# A minibinder against a Campylobacterales XRE family regulator

The binder covers a largely helical surface of an XRE family transcriptional regulator from Campylobacterales. One side of this site comes from helices near the target's N-terminus, and the other from helices and loops toward its C-terminus.

Target sequence: MNKVELFDSALKYHKLTKKEFAQKSTISYDTVVGWKRNGSVPNFAFVLLKKIVFSQNPRAHQIQLKIEPIRLTDRLKKEIEVAFWGKNYEVSYIIKEVRRGNQTFIKPFFENIFYGDILKILPIKAIENLLPIIEQLFKEETALFWKNVVKMYREGGLNIA

Starting binder, 63 residues: MLSFLPGYDKMSPEGRRRFRDFLKWFLRSLSPEDLKTFLINMALRNPDFTPEDAEELIRIVKE

This is the structural model for those sequences.
């Protein structure tokens, strides 16, 4: 998606015409229309669009991306069991203890399970709540990875439950 | 360049590759409509997210 497509799509998504955008941003209509014709939208146009959308509808940024929780498949259950090698814990108990912030469970869970599968098992809000513990238990680069994952979910409009 | 991610430039080459692999996995999990919504929200909420970043994310999806 190039700059012109992104800008036009953002206008359509928020139900704004180019004329309305020009009026509210105090940019001439001819200038706004010219962006598509010239194939170039300045970065300040996105800043102004953000201000207009947020001022008129403060809840516009609460739109959820539908990343449905994936039910635990046999593969995911087995991966969790392997991460806790030889402990004979039920998968539901492991998940419960990780969500409670139990460091004994968090360390092997985050060390031994693929990050993509962790995101299928835990709500992003649970991971956000665990960030202070992740920072304590893991290397700086690992903690930064999860901080950026959470940031991207927040800013991309994903519901943090 | 993924300039919208604080500390990305401080990551090791392997750390950056790992995060790029995460982006590929994550963005491919979204429907086309959800990917469009995600890019729009990023552009509106993150002052460091540029249209060039949106183009790079689309390229990552196609890899």
């Amino acid at each position: 998606m190039n700059k012109v497509e992104l800008f036009d799509s953002a206008l359509k998504y928020h139900k704004l015409t180019k004329k309305e955008f020009a009026q509210k941003s105090t940019i001439s209509y001819d200038t706004v229309v010219g962006w598509k014709r010239n194939g170039s939208v300045p970065n300040f146009a996105f800043v102004l669009l953000k201000k207009i959308v947020f001022s008129q509808n403060p809840r516009a940024h609460q739109i959820q991306l539908k990343i449905e929780p994936i039910r635990l498949t046999d593969r995911l259950k087995k991966e969790i069991e392997v991460a806790f090698w030889g402990k004979n814990y039920e998968v539901s108990y492991i998940i419960k203890e990780v969500r409670r912030g139990n460091q004994t469970f968090i360390k092997p869970f985050f060390e031994n399970i693929f990050y993509g599968d962790i995101l299928k098992i835990l709500p992003i809000k649970a991971i956000e709540n665990l960030l202070p513990i992740i920072e304590q238990l893991f290397k700086e680069e690992t903690a930064l990875f999860w901080k950026n994952v959470v940031k991207m979910y927040r800013e991309g409009g994903l519901n943090i439950a | 360049m993924l300039s919208f991610l604080p500390g990305y430039d401080k990551m090791s080459p392997e750390g950056r590759r790992r995060f790029r692999d995460f982006l590929k996995w994550f963005l491919r999990s979204l429907s086309p409509e959800d990917l469009k919504t995600f890019l729009i929200n990023m552009a509106l909420r993150n002052p460091d997210f540029t249209p060039e970043d949106a183009e790079e994310l689309i390229r990552i999806v196609k890899e």

The binder's leading loop and first helix lie on the C-terminal side, around the target's Tyr115, Phe145 and Met152. Its second helix bridges the two sides, and its third reaches the target's Met1 and Lys3. All structures and binding effects described here are model predictions, and none is an experimental finding. Each design is made from the running best and compared with it.

## The leading loop and the middle of the site

G7R leaves predicted binding about the same. The binder's Gly7 only grazes the target's Leu144, whereas arginine rests against it and forms a salt bridge with Glu140. Meanwhile the binder's Met11 loses contact with the target's Glu141, which may offset the gain. The starting design remains the running best.

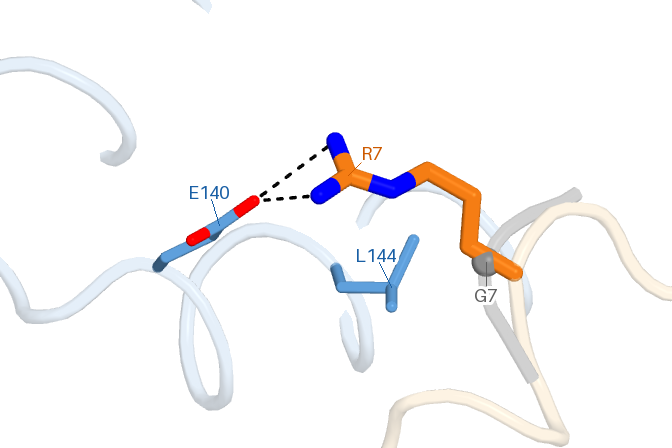
G7R near the target's Glu140 and Leu144, with the old side chain in gray, the new one in orange and target residues in blue. Dashes in these pictures mark polar contacts in a single prediction; the text counts only contacts that most of the models share.

With M42S, computed binding goes down. Met42, in the binder's second helix, lies against the target's Glu155 and Gly156, and the much shorter serine hardly reaches either. A glycine leaves room for a partner's side chain to approach the backbone, and methionine probably has the length to use it. The edit is dropped.

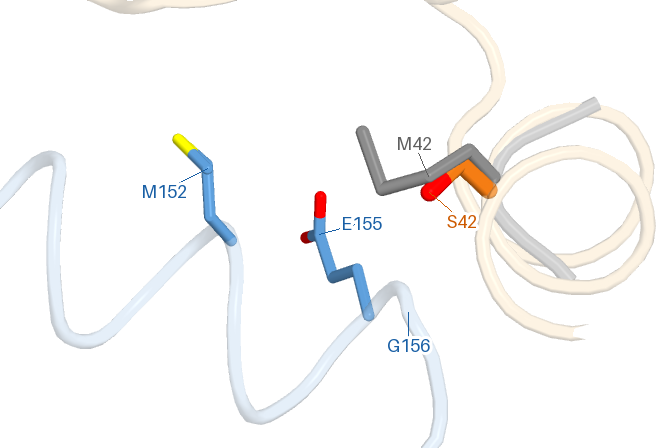
M42S beside the target's Met152, Glu155 and Gly156.

## The first helix and the hydrophobic patch

F22Y is disfavored by the calculation. The binder's Phe22 sits among the target's Tyr115, Leu119, Phe145, Val149 and Met152, with a backbone hydrogen bond to Tyr115. Tyrosine keeps all of this except the Met152 contact. Its hydroxyl gains no hydrogen bond to the target and is probably a poor fit for such nonpolar surroundings, so phenylalanine stays.

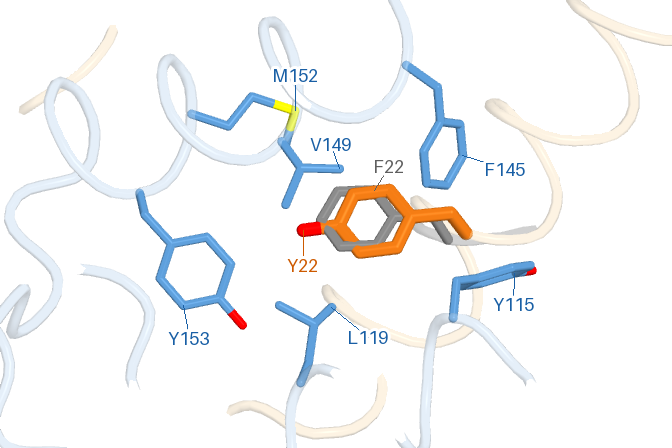
F22Y among the target's Tyr115, Leu119, Phe145, Val149, Met152 and Tyr153.

The design combining L5Q, F26W, K36Q and L44D is far inferior by the score. The binder's Gln5 adds the target's Met152 to its Asn148 contact, while Trp26 keeps Met152 and Tyr153 but loses Leu158. In the second helix, Gln36 gives up the target's Met1, and Asp44 trades packing against His14 and Leu49 for a hydrogen bond to His61. The binder's Met11, Thr37 and Ile40 each lose a contact too. No one edit can be blamed, and none is kept.

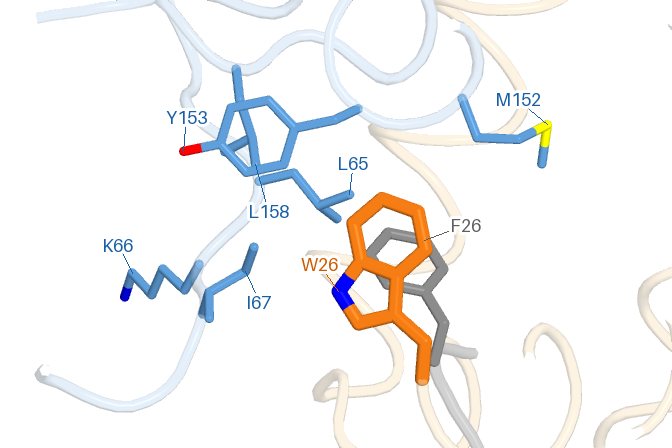
F26W, with the old binder laid onto the new pose, near the target's Leu65, Met152, Tyr153 and Leu158.

Predicted binding is weaker with G15E. Gly15, in the binder's first helix, lies just at the edge of contact with the target's Glu141, so the new glutamate brings two negative charges together. The binder's Ser12 loses a hydrogen bond to Glu141, and Met11 loses its packing there. Repulsion and crowding are both plausible causes, and glycine is retained.

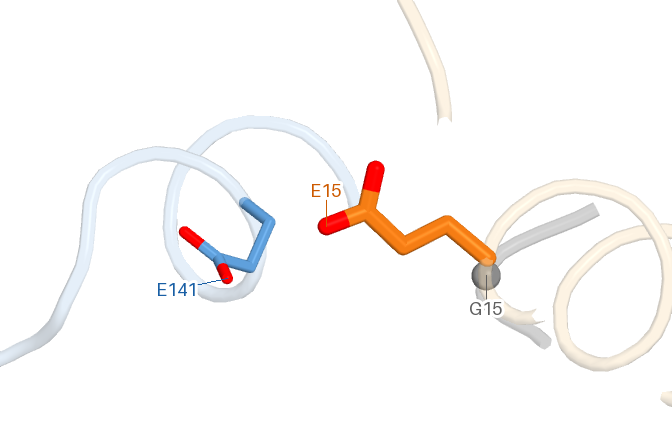
G15E next to the target's Glu141.

Together, F26L, D34N, F38E and L39E are predicted to be severely damaging. The model cannot place this binder reliably, so there are no new contacts to interpret. In the running best, Phe26 and Phe38 both meet the target's Met152, while Asp34 and Leu39 make only marginal contact. Replacing two hydrophobic residues with glutamates could disturb the interface or the binder's own fold, but the effects cannot be separated. The design is set aside.

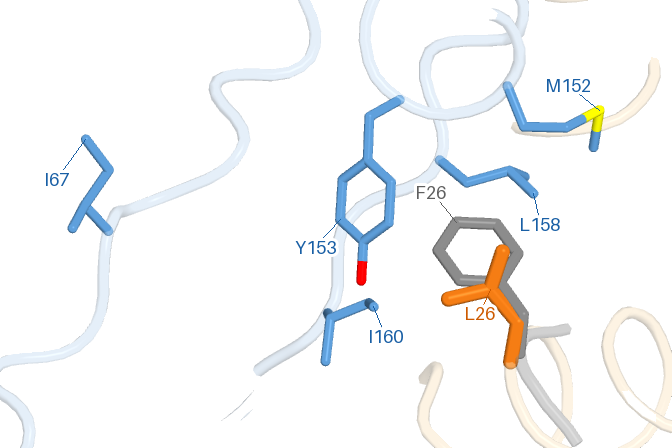
The site of F26L, with the target's Ile67, Met152, Tyr153, Leu158 and Ile160.

F19H is predicted to be advantageous and becomes the running best. The binder's Phe19 lies against the target's Phe145 and Asn148. Histidine preserves both contacts and adds a hydrogen bond to Asn148. The position faces both an aromatic ring and an amide, and a flat ring with polar nitrogens seems to suit that pairing.

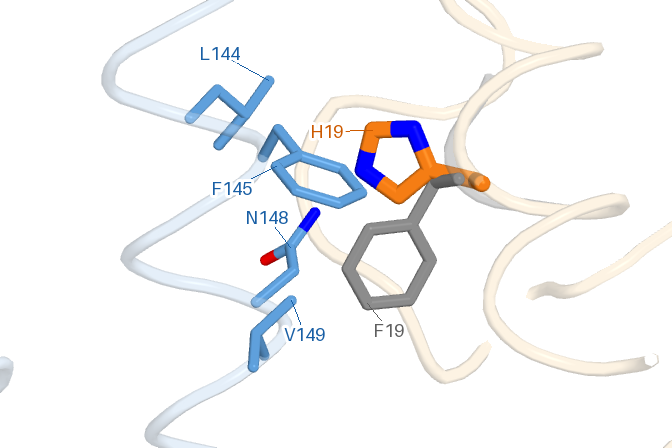
F19H facing the target's Leu144, Phe145, Asn148 and Val149.

## Across the first and second helices

With G15Q, H19F, L44E and I60M, computed binding goes down sharply. The binder's Gln15 presses on the target's Glu141, and Ser12 loses its backbone hydrogen bond to that residue. Phe19 adds a contact with the target's Val149 but cannot hydrogen bond to Asn148. Glu44 bonds to the target's His14 and touches His61, leaving Leu49 and Lys50, while position 60 has no lasting target contact before or after. Several changes could contribute, and the F19H design remains the running best.

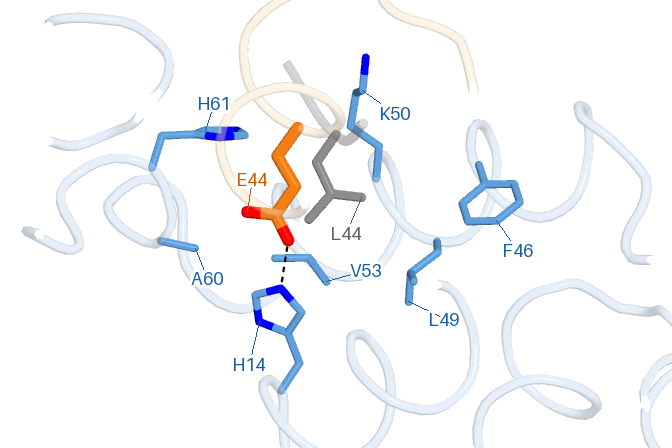
L44E with the target's His14, Phe46, Leu49, Lys50, Val53, Ala60 and His61.

The combination of F22I, F26A, L44S and P47Q is superior by the score, and all four edits are carried forward. The binder's Ile22 loses the target's Met152 and the backbone hydrogen bond to Tyr115, and Ala26 retains only a faint touch on Tyr153 and Leu158. Ser44 gives up the target's Leu49 and Lys50 but hydrogen bonds to His14, while Gln47 just reaches Lys50 and Phe54. The binder's Arg18 and Asp21 also come against the target's Tyr115, Asp21 with a hydrogen bond. The new polar contacts may outweigh the lost packing, though no single edit can be credited.

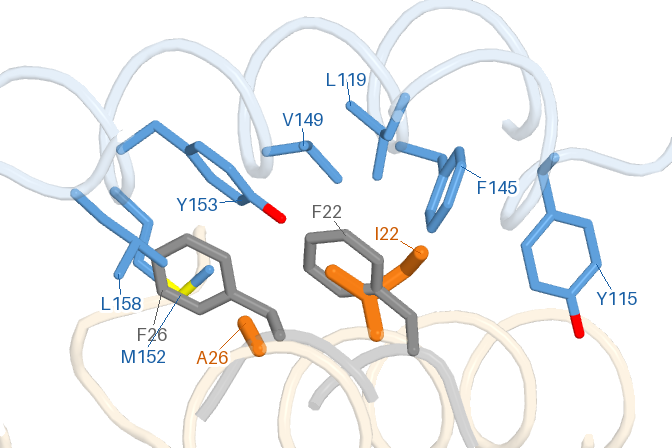
F22I and F26A by the target's Tyr115, Leu119, Phe145, Val149, Met152, Tyr153 and Leu158.

H19F, now made alone, is strongly disfavored by the calculation and is discarded. The binder's His19 touches the target's Phe145 and hydrogen bonds to Asn148; with phenylalanine, no dependable binding arrangement emerges. The starting design accommodates Phe19, so the trimmed interface of the running best may rely more heavily on that hydrogen bond.

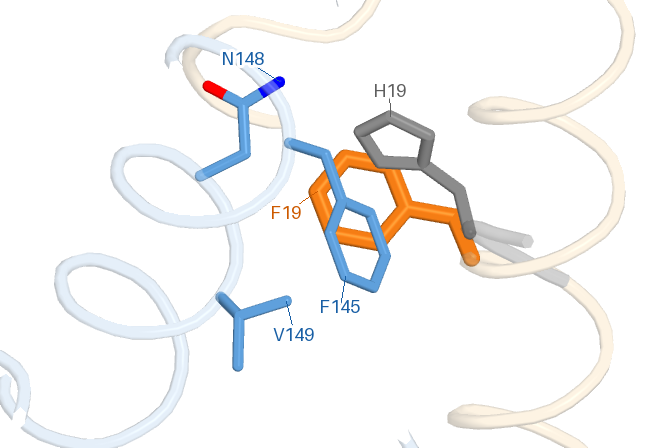
H19F, with the variant laid onto the earlier design's pose, near the target's Phe145, Asn148 and Val149.

For P6N, G7F, L23M and K36E together, predicted binding is much weaker. The binder's Asn6 keeps the backbone hydrogen bond to the target's Asn148, Phe7 gains packing against Leu144, and Met23 still meets Met152. Glu36 largely withdraws from the target's Met1. Elsewhere, the binder's Ser44 loses its hydrogen bond to the target's His14, Ala43 loses Leu6, and Met11 loses Glu141. These scattered losses may matter, but they cannot be traced to one edit, and none of the four is adopted.

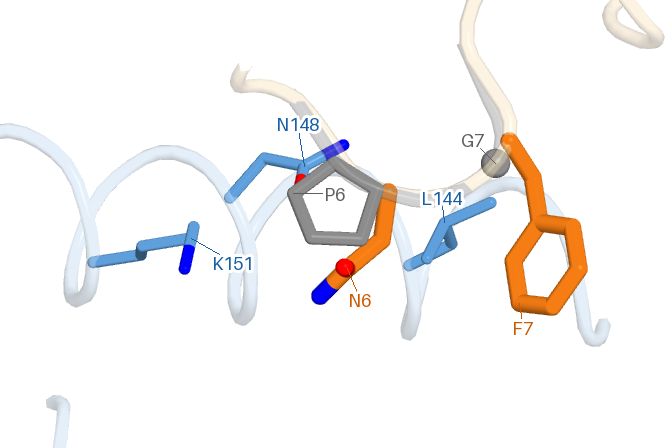
P6N and G7F alongside the target's Leu144, Asn148 and Lys151.

L23V is predicted to be tolerated, with essentially no change. At this position in the binder's first helix, valine touches the target's Met152 just as leucine does, and only small contact shifts occur elsewhere. A shorter hydrophobic side chain appears sufficient, but offers no advantage, so the running best keeps Leu23.

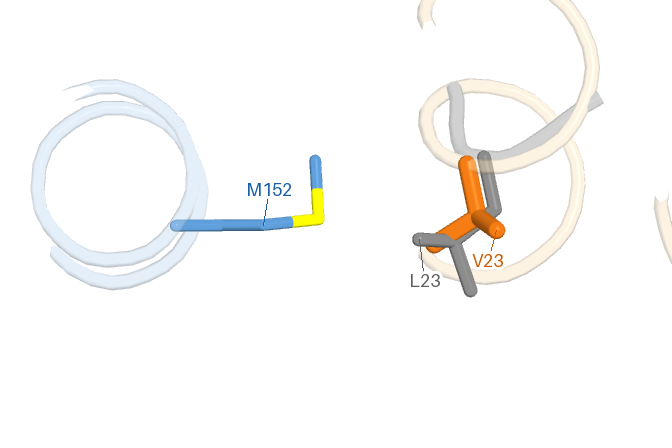
L23V against the target's Met152.

D34L is inferior by the score and is not kept. Both aspartate and leucine, early in the binder's second helix, lie against the target's Leu65, so the contacts do not explain the decline. Making this position hydrophobic brings no new partner.

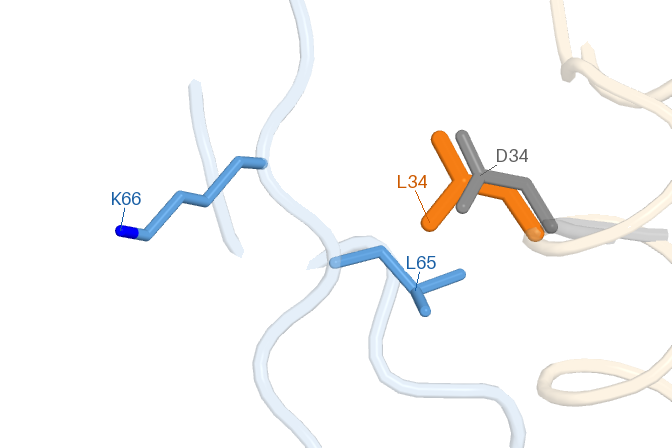
D34L near the target's Leu65 and Lys66.

I22F is favored by the calculation and becomes the running best. The binder's Phe22 keeps isoleucine's contacts with the target's Tyr115, Leu119, Phe145 and Val149, regains Met152 and the backbone hydrogen bond to Tyr115, and extends to Leu158. The binder's Trp25 also picks up the target's Ile160, although Arg18 and Asp21 leave Tyr115. The larger nonpolar ring probably fills the patch better. This suggests that the earlier four-edit gain came despite F22I.

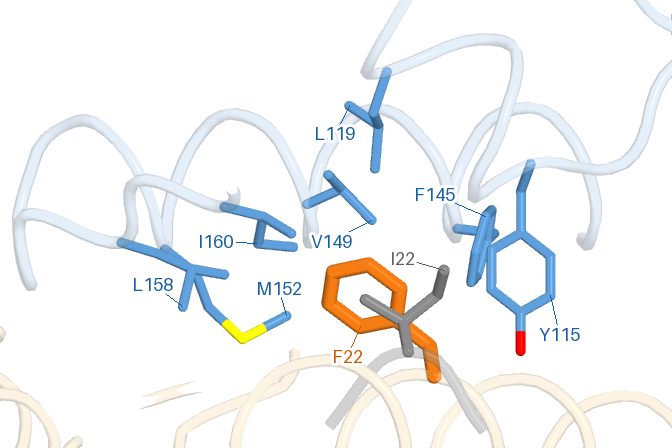
I22F among the target's Tyr115, Leu119, Phe145, Val149, Met152, Leu158 and Ile160.

## The second helix and its facing surface

I40A is predicted to be highly damaging, and isoleucine stays. The binder's Ile40 rests on the target's Ser9, Ala10 and Tyr13. Alanine still touches all three, but presumably buries much less surface. Contacts also shift across the site, where the binder's Phe22 loses the target's Leu158 and Trp25 loses Ile160. The bulk of Ile40 may help seat the whole binder.

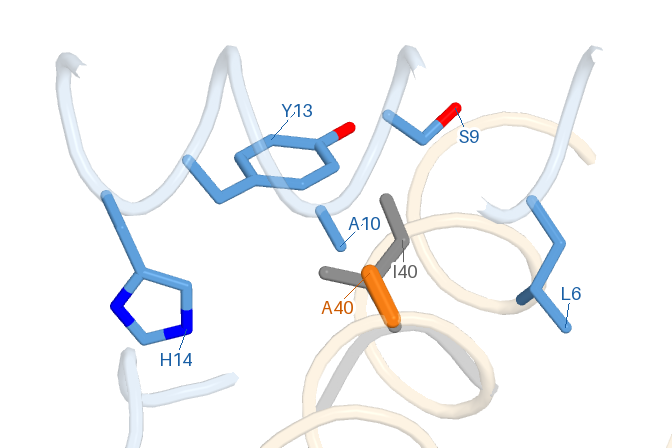
I40A facing the target's Leu6, Ser9, Ala10, Tyr13 and His14.

N41Y makes predicted binding far weaker and is rejected. The binder's Asn41 lies against the target's Ile63 and Gly156 and hydrogen bonds to the Gly156 backbone. Tyrosine instead meets the target's His61 and bonds to its backbone. The binder shifts position, and its Phe22 loses the target's Tyr115 and Leu158. The ring is probably too large for the space that asparagine occupies.

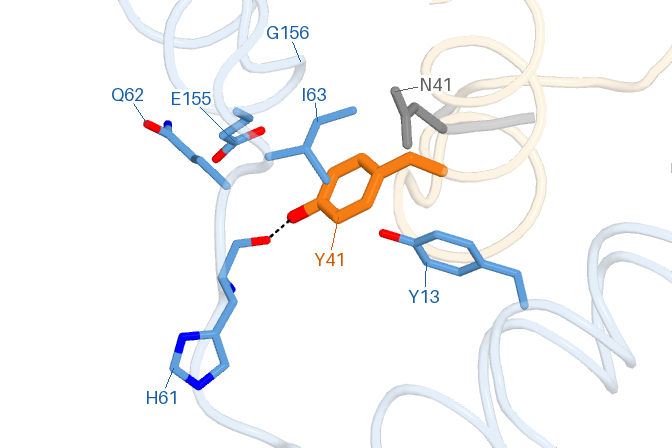
N41Y with the target's Tyr13, His61, Gln62, Ile63, Glu155 and Gly156.

## What this surface asks of a binder

The best design overall is the one produced by I22F. It differs from the start by F19H, F26A, L44S and P47Q, is far superior to it by the score, and has a confidently modelled interface.

Final binder: MLSFLPGYDKMSPEGRRRHRDFLKWALRSLSPEDLKTFLINMASRNQDFTPEDAEELIRIVKE

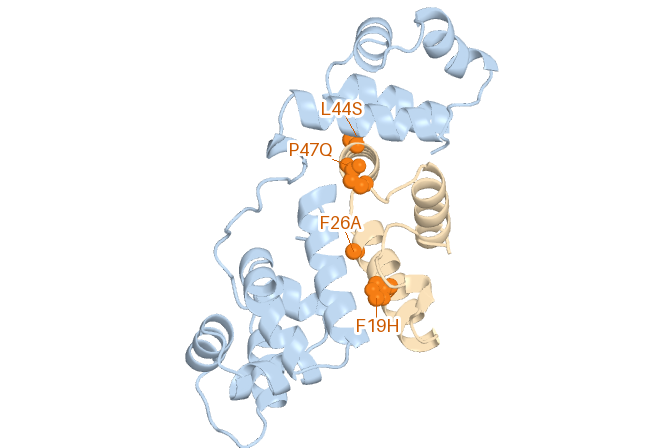
The whole final complex, with the target in pale blue, the binder in pale orange and side chains that differ from the start as orange spheres.

In the binder's first helix, the predictions favor phenylalanine at 22, filling the patch between the target's Tyr115, Phe145 and Met152; both tyrosine and isoleucine fare worse. They favor histidine at 19, where it can touch the target's Phe145 and hydrogen bond to Asn148. Position 23 accepts leucine or valine.

In the second helix, they favor a bulky hydrophobic residue at 40 against the target's Tyr13, a compact hydrogen-bond donor at 41 for the Gly156 backbone, and a long side chain such as methionine at 42. The binder's Ala26, Ser44 and Gln47 are supported only as a group, with Ser44 hydrogen bonding to the target's His14.

The calculations argue against glutamate at binder position 15, next to the target's Glu141, and against leucine at 34, shrinking 40 or 42, or placing a large ring at 41. Acidic residues at 44 appear only in poorly scoring combinations, so they warrant caution. An extra contact is not enough in itself: the salt bridge from position 7 brings no predicted gain.